Side-chain chemistry of a nanobody interface with D-aminoacyl-tRNA deacylase

A surface that mixes strands, helices and loops asks a binder to satisfy backbone polar groups, cover nonpolar side chains and accommodate both signs of charge. Here that surface belongs to D-aminoacyl-tRNA deacylase from Kickxellaceae. All structures and binding effects below come from computation, not laboratory measurement.

Target: MRVVLQRVLQASVTVGDNVVGAIGPGVCLLVGISRDDTPEDMEYMAKKVLGIRVFESSDKGNNMWAKGVQDMGLEILCVSQFTLYAKTTKGSKPDFHEAMKSGESRQYFDSFVQRLGQLYDPAKVATGEFGAMMKVGLVNDGPVTLQLDSRKFAYAERDPAVSAVAVAKDQRRQGFGQKRSQASGGLQQSSEEHSSTCTLTAKIE

Starting nanobody: QVQLQESGGGLVQPGGSLRLSCAASGTTFSHHRMGWYRQAPGKERELVASIHGKGFTYYAESVEGRFTISRDNVKNTLYLQMNSLKPEDTAMYYCRDFISRSWGQGTQVTVSS

Here is the predicted structure of the unmutated complex.
Amino acid sequence: MRVVLQRVLQASVTVGDNVVGAIGPGVCLLVGISRDDTPEDMEYMAKKVLGIRVFESSDKGNNMWAKGVQDMGLEILCVSQFTLYAKTTKGSKPDFHEAMKSGESRQYFDSFVQRLGQLYDPAKVATGEFGAMMKVGLVNDGPVTLQLDSRKFAYAERDPAVSAVAVAKDQRRQGFGQKRSQASGGLQQSSEEHSSTCTLTAKIE
Amino acid sequence: QVQLQESGGGLVQPGGSLRLSCAASGTTFSHHRMGWYRQAPGKERELVASIHGKGFTYYAESVEGRFTISRDNVKNTLYLQMNSLKPEDTAMYYCRDFISRSWGQGTQVTVSS
Repeated sequence: MRVVLQRVLQASVTVGDNVVGAIGPGVCLLVGISRDDTPEDMEYMAKKVLGIRVFESSDKGNNMWAKGVQDMGLEILCVSQFTLYAKTTKGSKPDFHEAMKSGESRQYFDSFVQRLGQLYDPAKVATGEFGAMMKVGLVNDGPVTLQLDSRKFAYAERDPAVSAVAVAKDQRRQGFGQKRSQASGGLQQSSEEHSSTCTLTAKIE
Repeated sequence: QVQLQESGGGLVQPGGSLRLSCAASGTTFSHHRMGWYRQAPGKERELVASIHGKGFTYYAESVEGRFTISRDNVKNTLYLQMNSLKPEDTAMYYCRDFISRSWGQGTQVTVSS
């Protein structure tokens, strides 16, 4: 499970013309779910994002990394972002076969949001709309941007035959073929369709 | 301006049921996360249940399995069905719009023998 955490002054998610999630000061989480993720990955990440020290203490001492979002009593915005599992080392075309399928990942995403609320405060945890075209607006405070991974970026090497079957099945079931992800082009200005997540990925890099 | 009006509170015996309603005006209700809070005398206001525009729900542990949140986007009305009520459920119940951060004025629920 991967999370890109940004410290924000404010953040919101808009679908069409409607705001569906909004926070003031706190953290915005871009959440990617691997096809091999388990409830243990979700639990680890929920505790990690609540405890990661990205806020300064009100005390003297110039410690910019003193308190987590929970210690500060601040808000959290969760946005689903499967593109965090993009493989980009083999040519210019991203490969998403490591990402969990959309139906399955929705349940994991909803469980992650719910677990954050249980460990912290459900009133302070907002979301986007899973699977929708989302406009994600934020004011990064710092900036501060962290990459978190429940497996510490250590993944087992895959059998090529298993990977080929998984990619073919994933493309057929999700329908995410390259045609639907053309709007991944925050990198391709002429092809901006419905992937605000690609724009955020570019900002993270 | 968002306006929220709660109704359906009252006096009920332990084990009884009540249905709370919250009529919303001045907003596009269907896309907003909505919730019910409660405040007992001498306690802080707590979130009881919430529902997102896509029907994703949250329940506090103390009410899970007994309370059901729902919405009617045609009538712009939020509901809380409360079953198997306990004396501990006695509180003022408030409707909230999480996007506008608006509150209703509350409706009293009293569970007493």

Numbering is sequential along each chain, not by an antibody scheme. Swaps are always in the binder, and each mutant is compared with the parent, the best design so far.

The first mutant is H32R+K54R. In CDR1, H32 grazes target V19, while K54 in CDR2 forms a salt bridge with target E129. With these swaps, the binder is predicted to bind more avidly, and it becomes the parent. Both arginines make only glancing contact, but binder R33 gains backbone hydrogen bonds to target V20 and A123, which may outweigh the lost salt bridge.

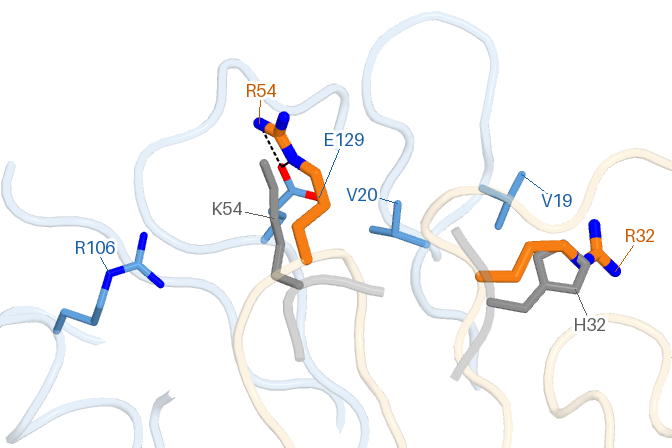
H32R and K54R near target V19, V20, R106 and E129, with old side chains gray, new ones orange and target residues blue. Throughout, dashed lines are the polar contacts of just the one model drawn; the text follows the consensus of the predictions, so the two can differ.

In G55P+T57I+R101I, G55 lies just against target R106, T57 has no consistent partner, and R101 in CDR3 pairs with target E75. This variant is predicted to bind far worse, with no reliable placement on the target. Proline may distort CDR2 and isoleucine cannot keep the salt bridge, but their effects are not separable.

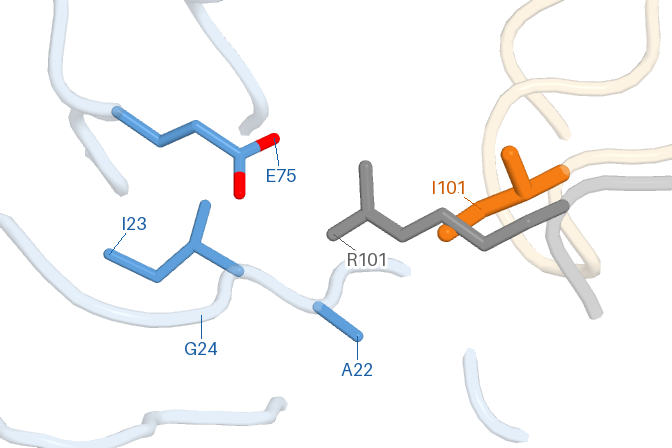
R101I beside target A22, I23, G24 and E75.

H52Q+G55D changes H52, which brushes target V125, A126 and T127, and again G55 near target R106. Against the parent, it wins by a wide margin on predicted affinity and is carried forward. Q52 hydrogen-bonds to the target backbone at V20 and T127, and binder T57 gains a bond to target Q114. As D55 finds no steady partner, the flexible glutamine amide is the likelier contributor.

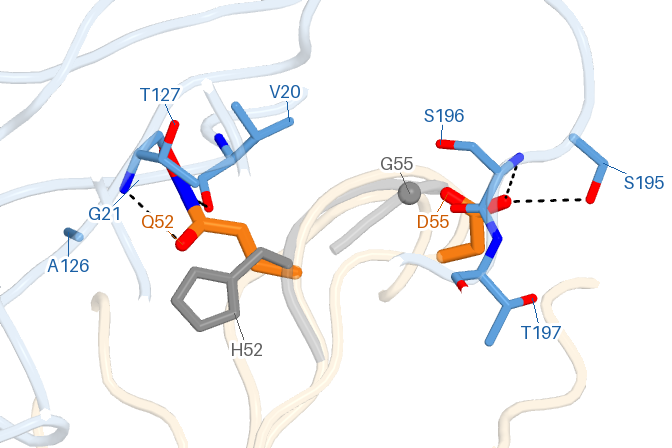
H52Q and G55D with target V20, G21, A126 and T127.

H31S+R33K shortens two CDR1 residues. H31 contacts target V20 and E129, and R33 bonds to the backbone of target V20, P122, A123 and V125. In this binder, the pair reduces predicted binding. S31 keeps both partners, but K33 loses the V20 and A123 bonds and its packing on A126, which may account for the decline in this setting.

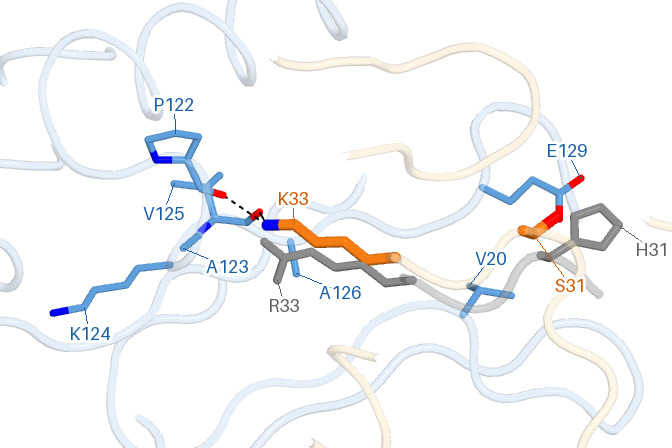
H31S and R33K with target V20, P122, A123, V125 and E129.

R33L+I99L replaces the same arginine together with I99, which rests on target V19, G21 and A22. Following these swaps, computed binding is greatly reduced, and no dependable complex emerges. A leucine side chain cannot donate hydrogen bonds to backbone carbonyls, and its different branching may also fit poorly at position 99.

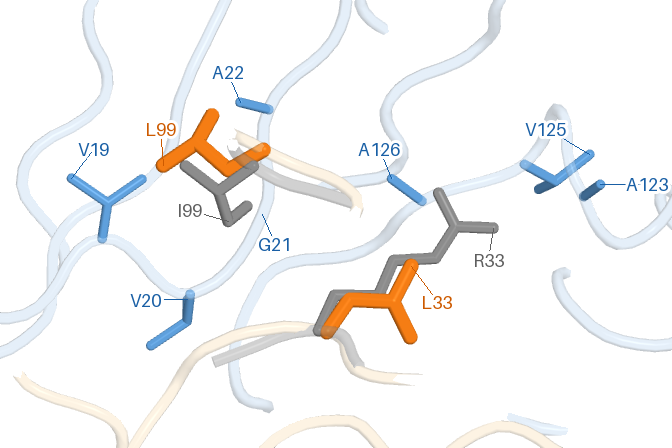
R33L and I99L, laid onto the parent's pose, near target V19, G21, A123 and V125.

R33K+F56L+Y58F revisits the backbone-binding R33 and alters two CDR2 rings: F56, on target D110, V113, Q114 and T127, and Y58, on target P122. Set against the parent, its predicted binding is superior, and all three swaps are kept. This time K33 preserves the arginine's contacts. L56 stays on the helix, F58 still covers P122, and binder R32 and Q52 gain bonds to the backbone of target V19 and V125, respectively. The trimmed CDR2 may let the binder seat more closely.

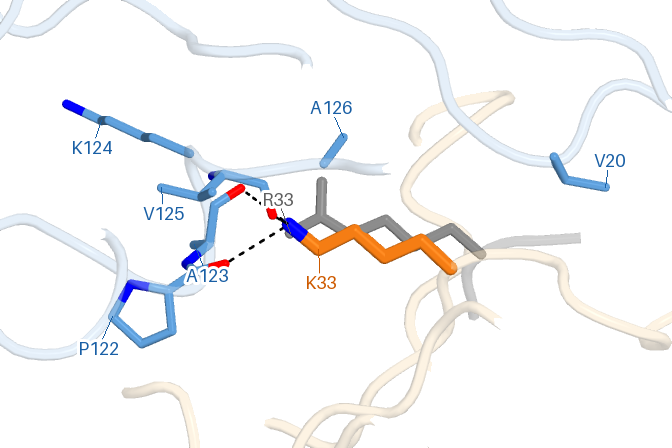
R33K with target V20, P122, A123, V125 and A126.

In R54N+F98L, R54 lies against target R106 despite their shared charge and bonds through its backbone to target E129, while F98 covers target A123. With these swaps, the binder is expected to bind far less avidly, and its position becomes uncertain. Both replacements are smaller, so lost packing at either site is plausible.

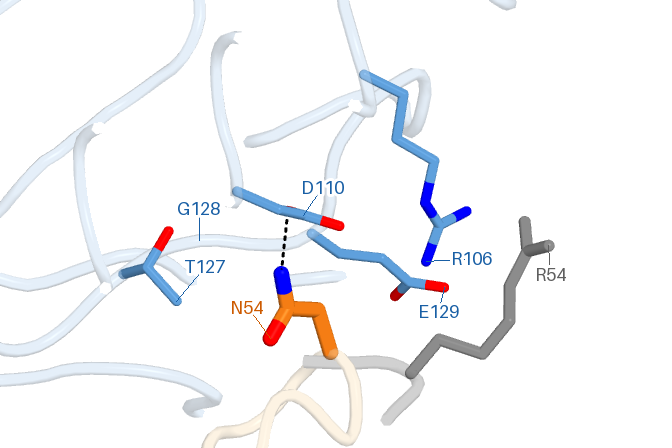
R54N near target R106, D110 and E129.

H31S+I99V reduces H31, on target V20 and E129, and I99, which spans target V19 to A22. The variant is predicted to bind better and becomes the parent. S31 adds a hydrogen bond to E129, V99 retains V19 and G21, and binder R32 now packs on V20. Smaller side chains may ease the approach to this strand. Both swaps from the unfavorable H31S+R33K are now in the parent, suggesting that their effect depends on context.

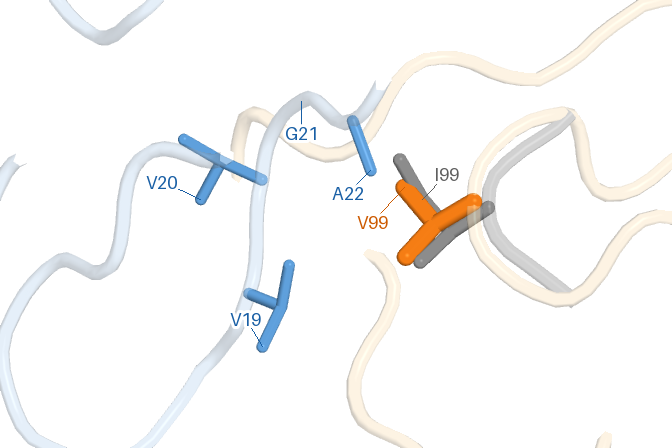
I99V against target V19, V20, G21 and A22.

F58T+F98V removes the rings lying on target P122 and A123. Against the parent, this mutant loses heavily on predicted affinity. T58 still reaches P122, but V98 has no lasting contact, so the short branched side chains probably leave this target loop poorly covered.

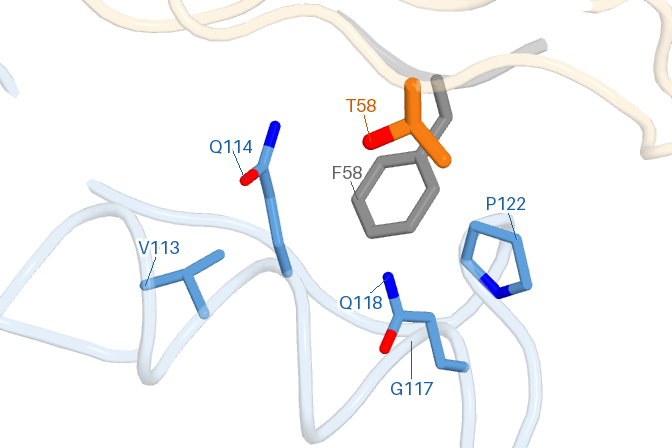
F58T near target V113, Q114 and P122.

S31F+Q52I exchanges two hydrogen-bonding residues: S31, bound to target E129, and Q52, bound to the backbone of target V125 and T127. In this binder, the pair sharply reduces predicted binding. F31 still packs on V20 and E129, and I52 on T127, but their hydrogen bonds are gone. Nonpolar contact seems a poor substitute.

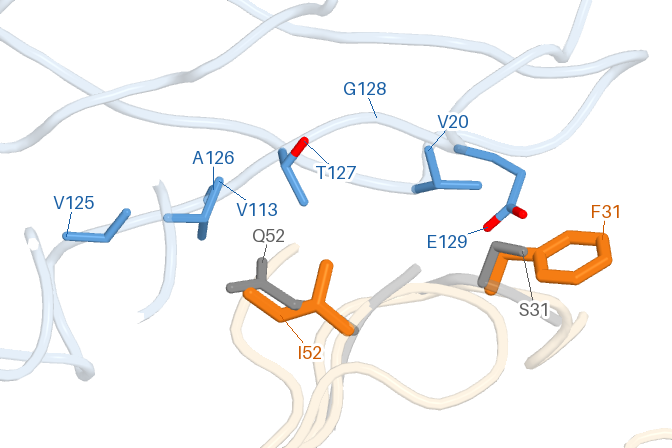
S31F and Q52I with target V20, V125, T127 and E129.

In G53Y+L56K, G53 skims target T127 and G128, and L56 sits on target D110 and V113. Following these swaps, modelled binding is severely reduced, without a credible docked arrangement. Tyrosine may not fit where glycine sufficed, and lysine brings charge to a partly nonpolar patch.

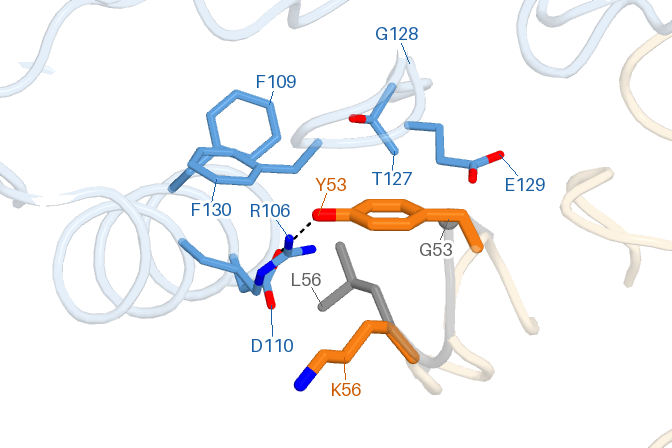
G53Y and L56K near target R106, D110, T127 and G128.

L56E+V99T alters that leucine along with V99, which lies on target V19 and G21. Compared with the parent, its predicted binding is inferior. E56 pairs with target R106 but sits near the like-charged D110 and leaves V113, while binder D55 loses the salt bridge it had by now formed with R106. T99 keeps only V19. Both positions appear to prefer hydrocarbon.

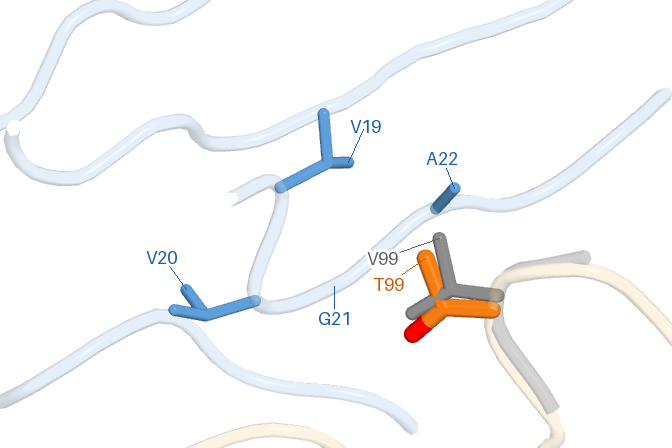
V99T against target V19, V20, G21 and A22.

S31I+K33L+F58T changes the serine bonded to target E129, the lysine bonded to the target backbone, and the ring on target P122. With these swaps, the binder is predicted to bind much less avidly, and the model cannot place it reliably. Each resembles or repeats a swap from an earlier unfavorable mutant, and the loss of CDR1 hydrogen bonds is one likely cause.

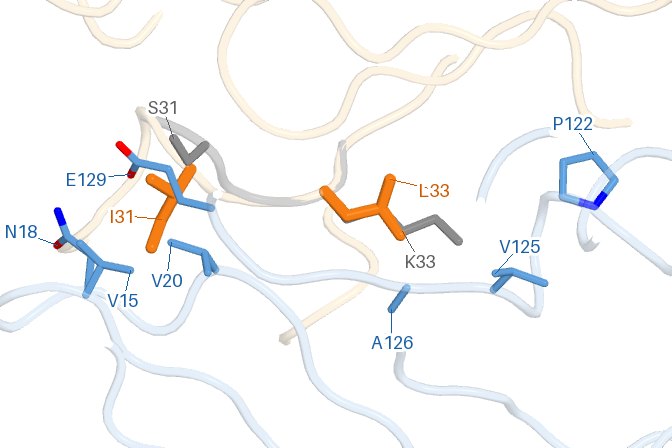
S31I and K33L, laid onto the parent's pose, near target V20, P122, V125 and E129.

R54K+F58L modifies R54, beside target R106, and F58, on target P122. The variant is predicted to bind worse. K54 keeps the same contact, and L58 touches Q114 as well as P122, so the contacts do not explain the decline.

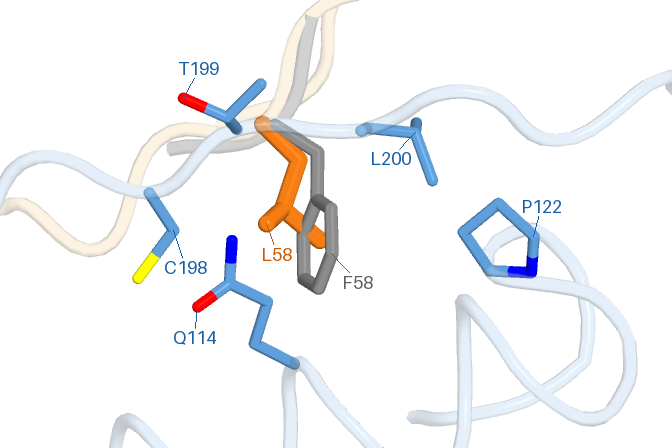
F58L near target Q114 and P122, with the parent laid onto the new pose.

R54E+R101I reverses the charge next to target R106 and replaces the arginine paired with target E75. Against the parent, it loses on predicted affinity. E54 forms a salt bridge with R106, whereas I101 has no stable contact. The new ion pair apparently does not repay what the two arginines provided.

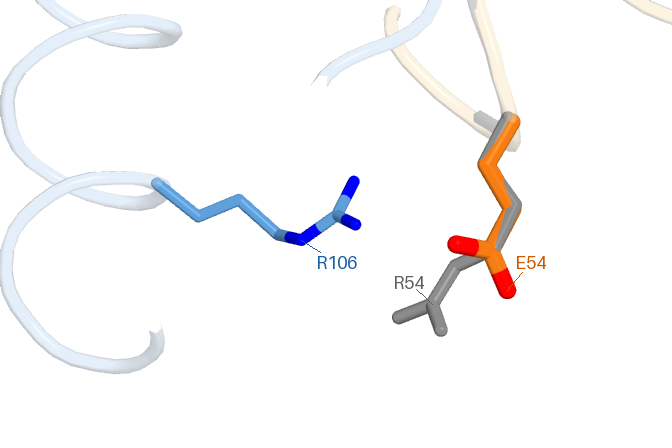
R54E beside target R106.

S30N+F58W enlarges S30, at the edge of target V20, and F58, on target P122. In this binder, the pair leaves predicted binding about unchanged, and the parent is retained. The N30 backbone bonds to target N18, and W58 still covers P122, suggesting room for a larger ring.

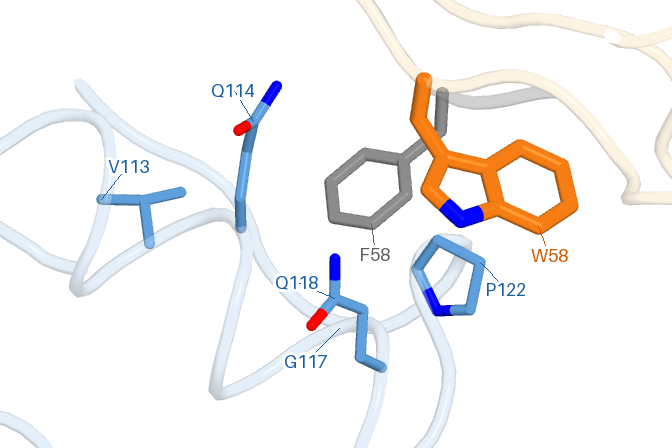
F58W near target V113, Q114 and P122.

The best design overall is therefore the one reached with H31S+I99V. It carries H31S+H32R+R33K+H52Q+K54R+G55D+F56L+Y58F+I99V, has a confidently modelled interface, and is predicted to bind far better than the start.

Final nanobody: QVQLQESGGGLVQPGGSLRLSCAASGTTFSSRKMGWYRQAPGKERELVASIQGRDLTFYAESVEGRFTISRDNVKNTLYLQMNSLKPEDTAMYYCRDFVSRSWGQGTQVTVSS

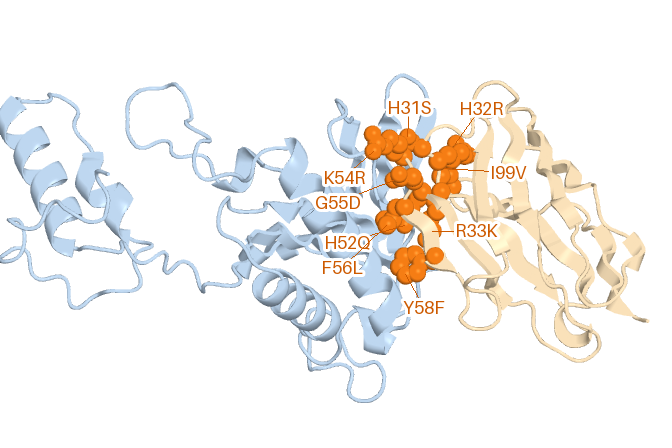
The final complex, with the target pale blue, the binder pale orange and side chains that differ from the start as orange spheres.

Because the swaps came in groups, individual preferences remain inferences. The predictions favor hydrogen-bond donors facing the target's backbone: lysine or arginine at binder position 33 for the P122 to V125 stretch, and glutamine at 52 for V125 and T127. Around them, they favor serine at 31 near target E129, arginine at 32 by V19 and V20, compact hydrocarbon at 56 and 99 for V113 and the V19 strand, and aromatic rings at 58 and 98 over P122 and A123. At the margins, they favor keeping binder R101 opposite target E75, and binder R54 and D55 beside target R106. They disfavor nonpolar replacements for the donors, charge at 56, loss of the rings, and probably bulk at 53 or proline at 55.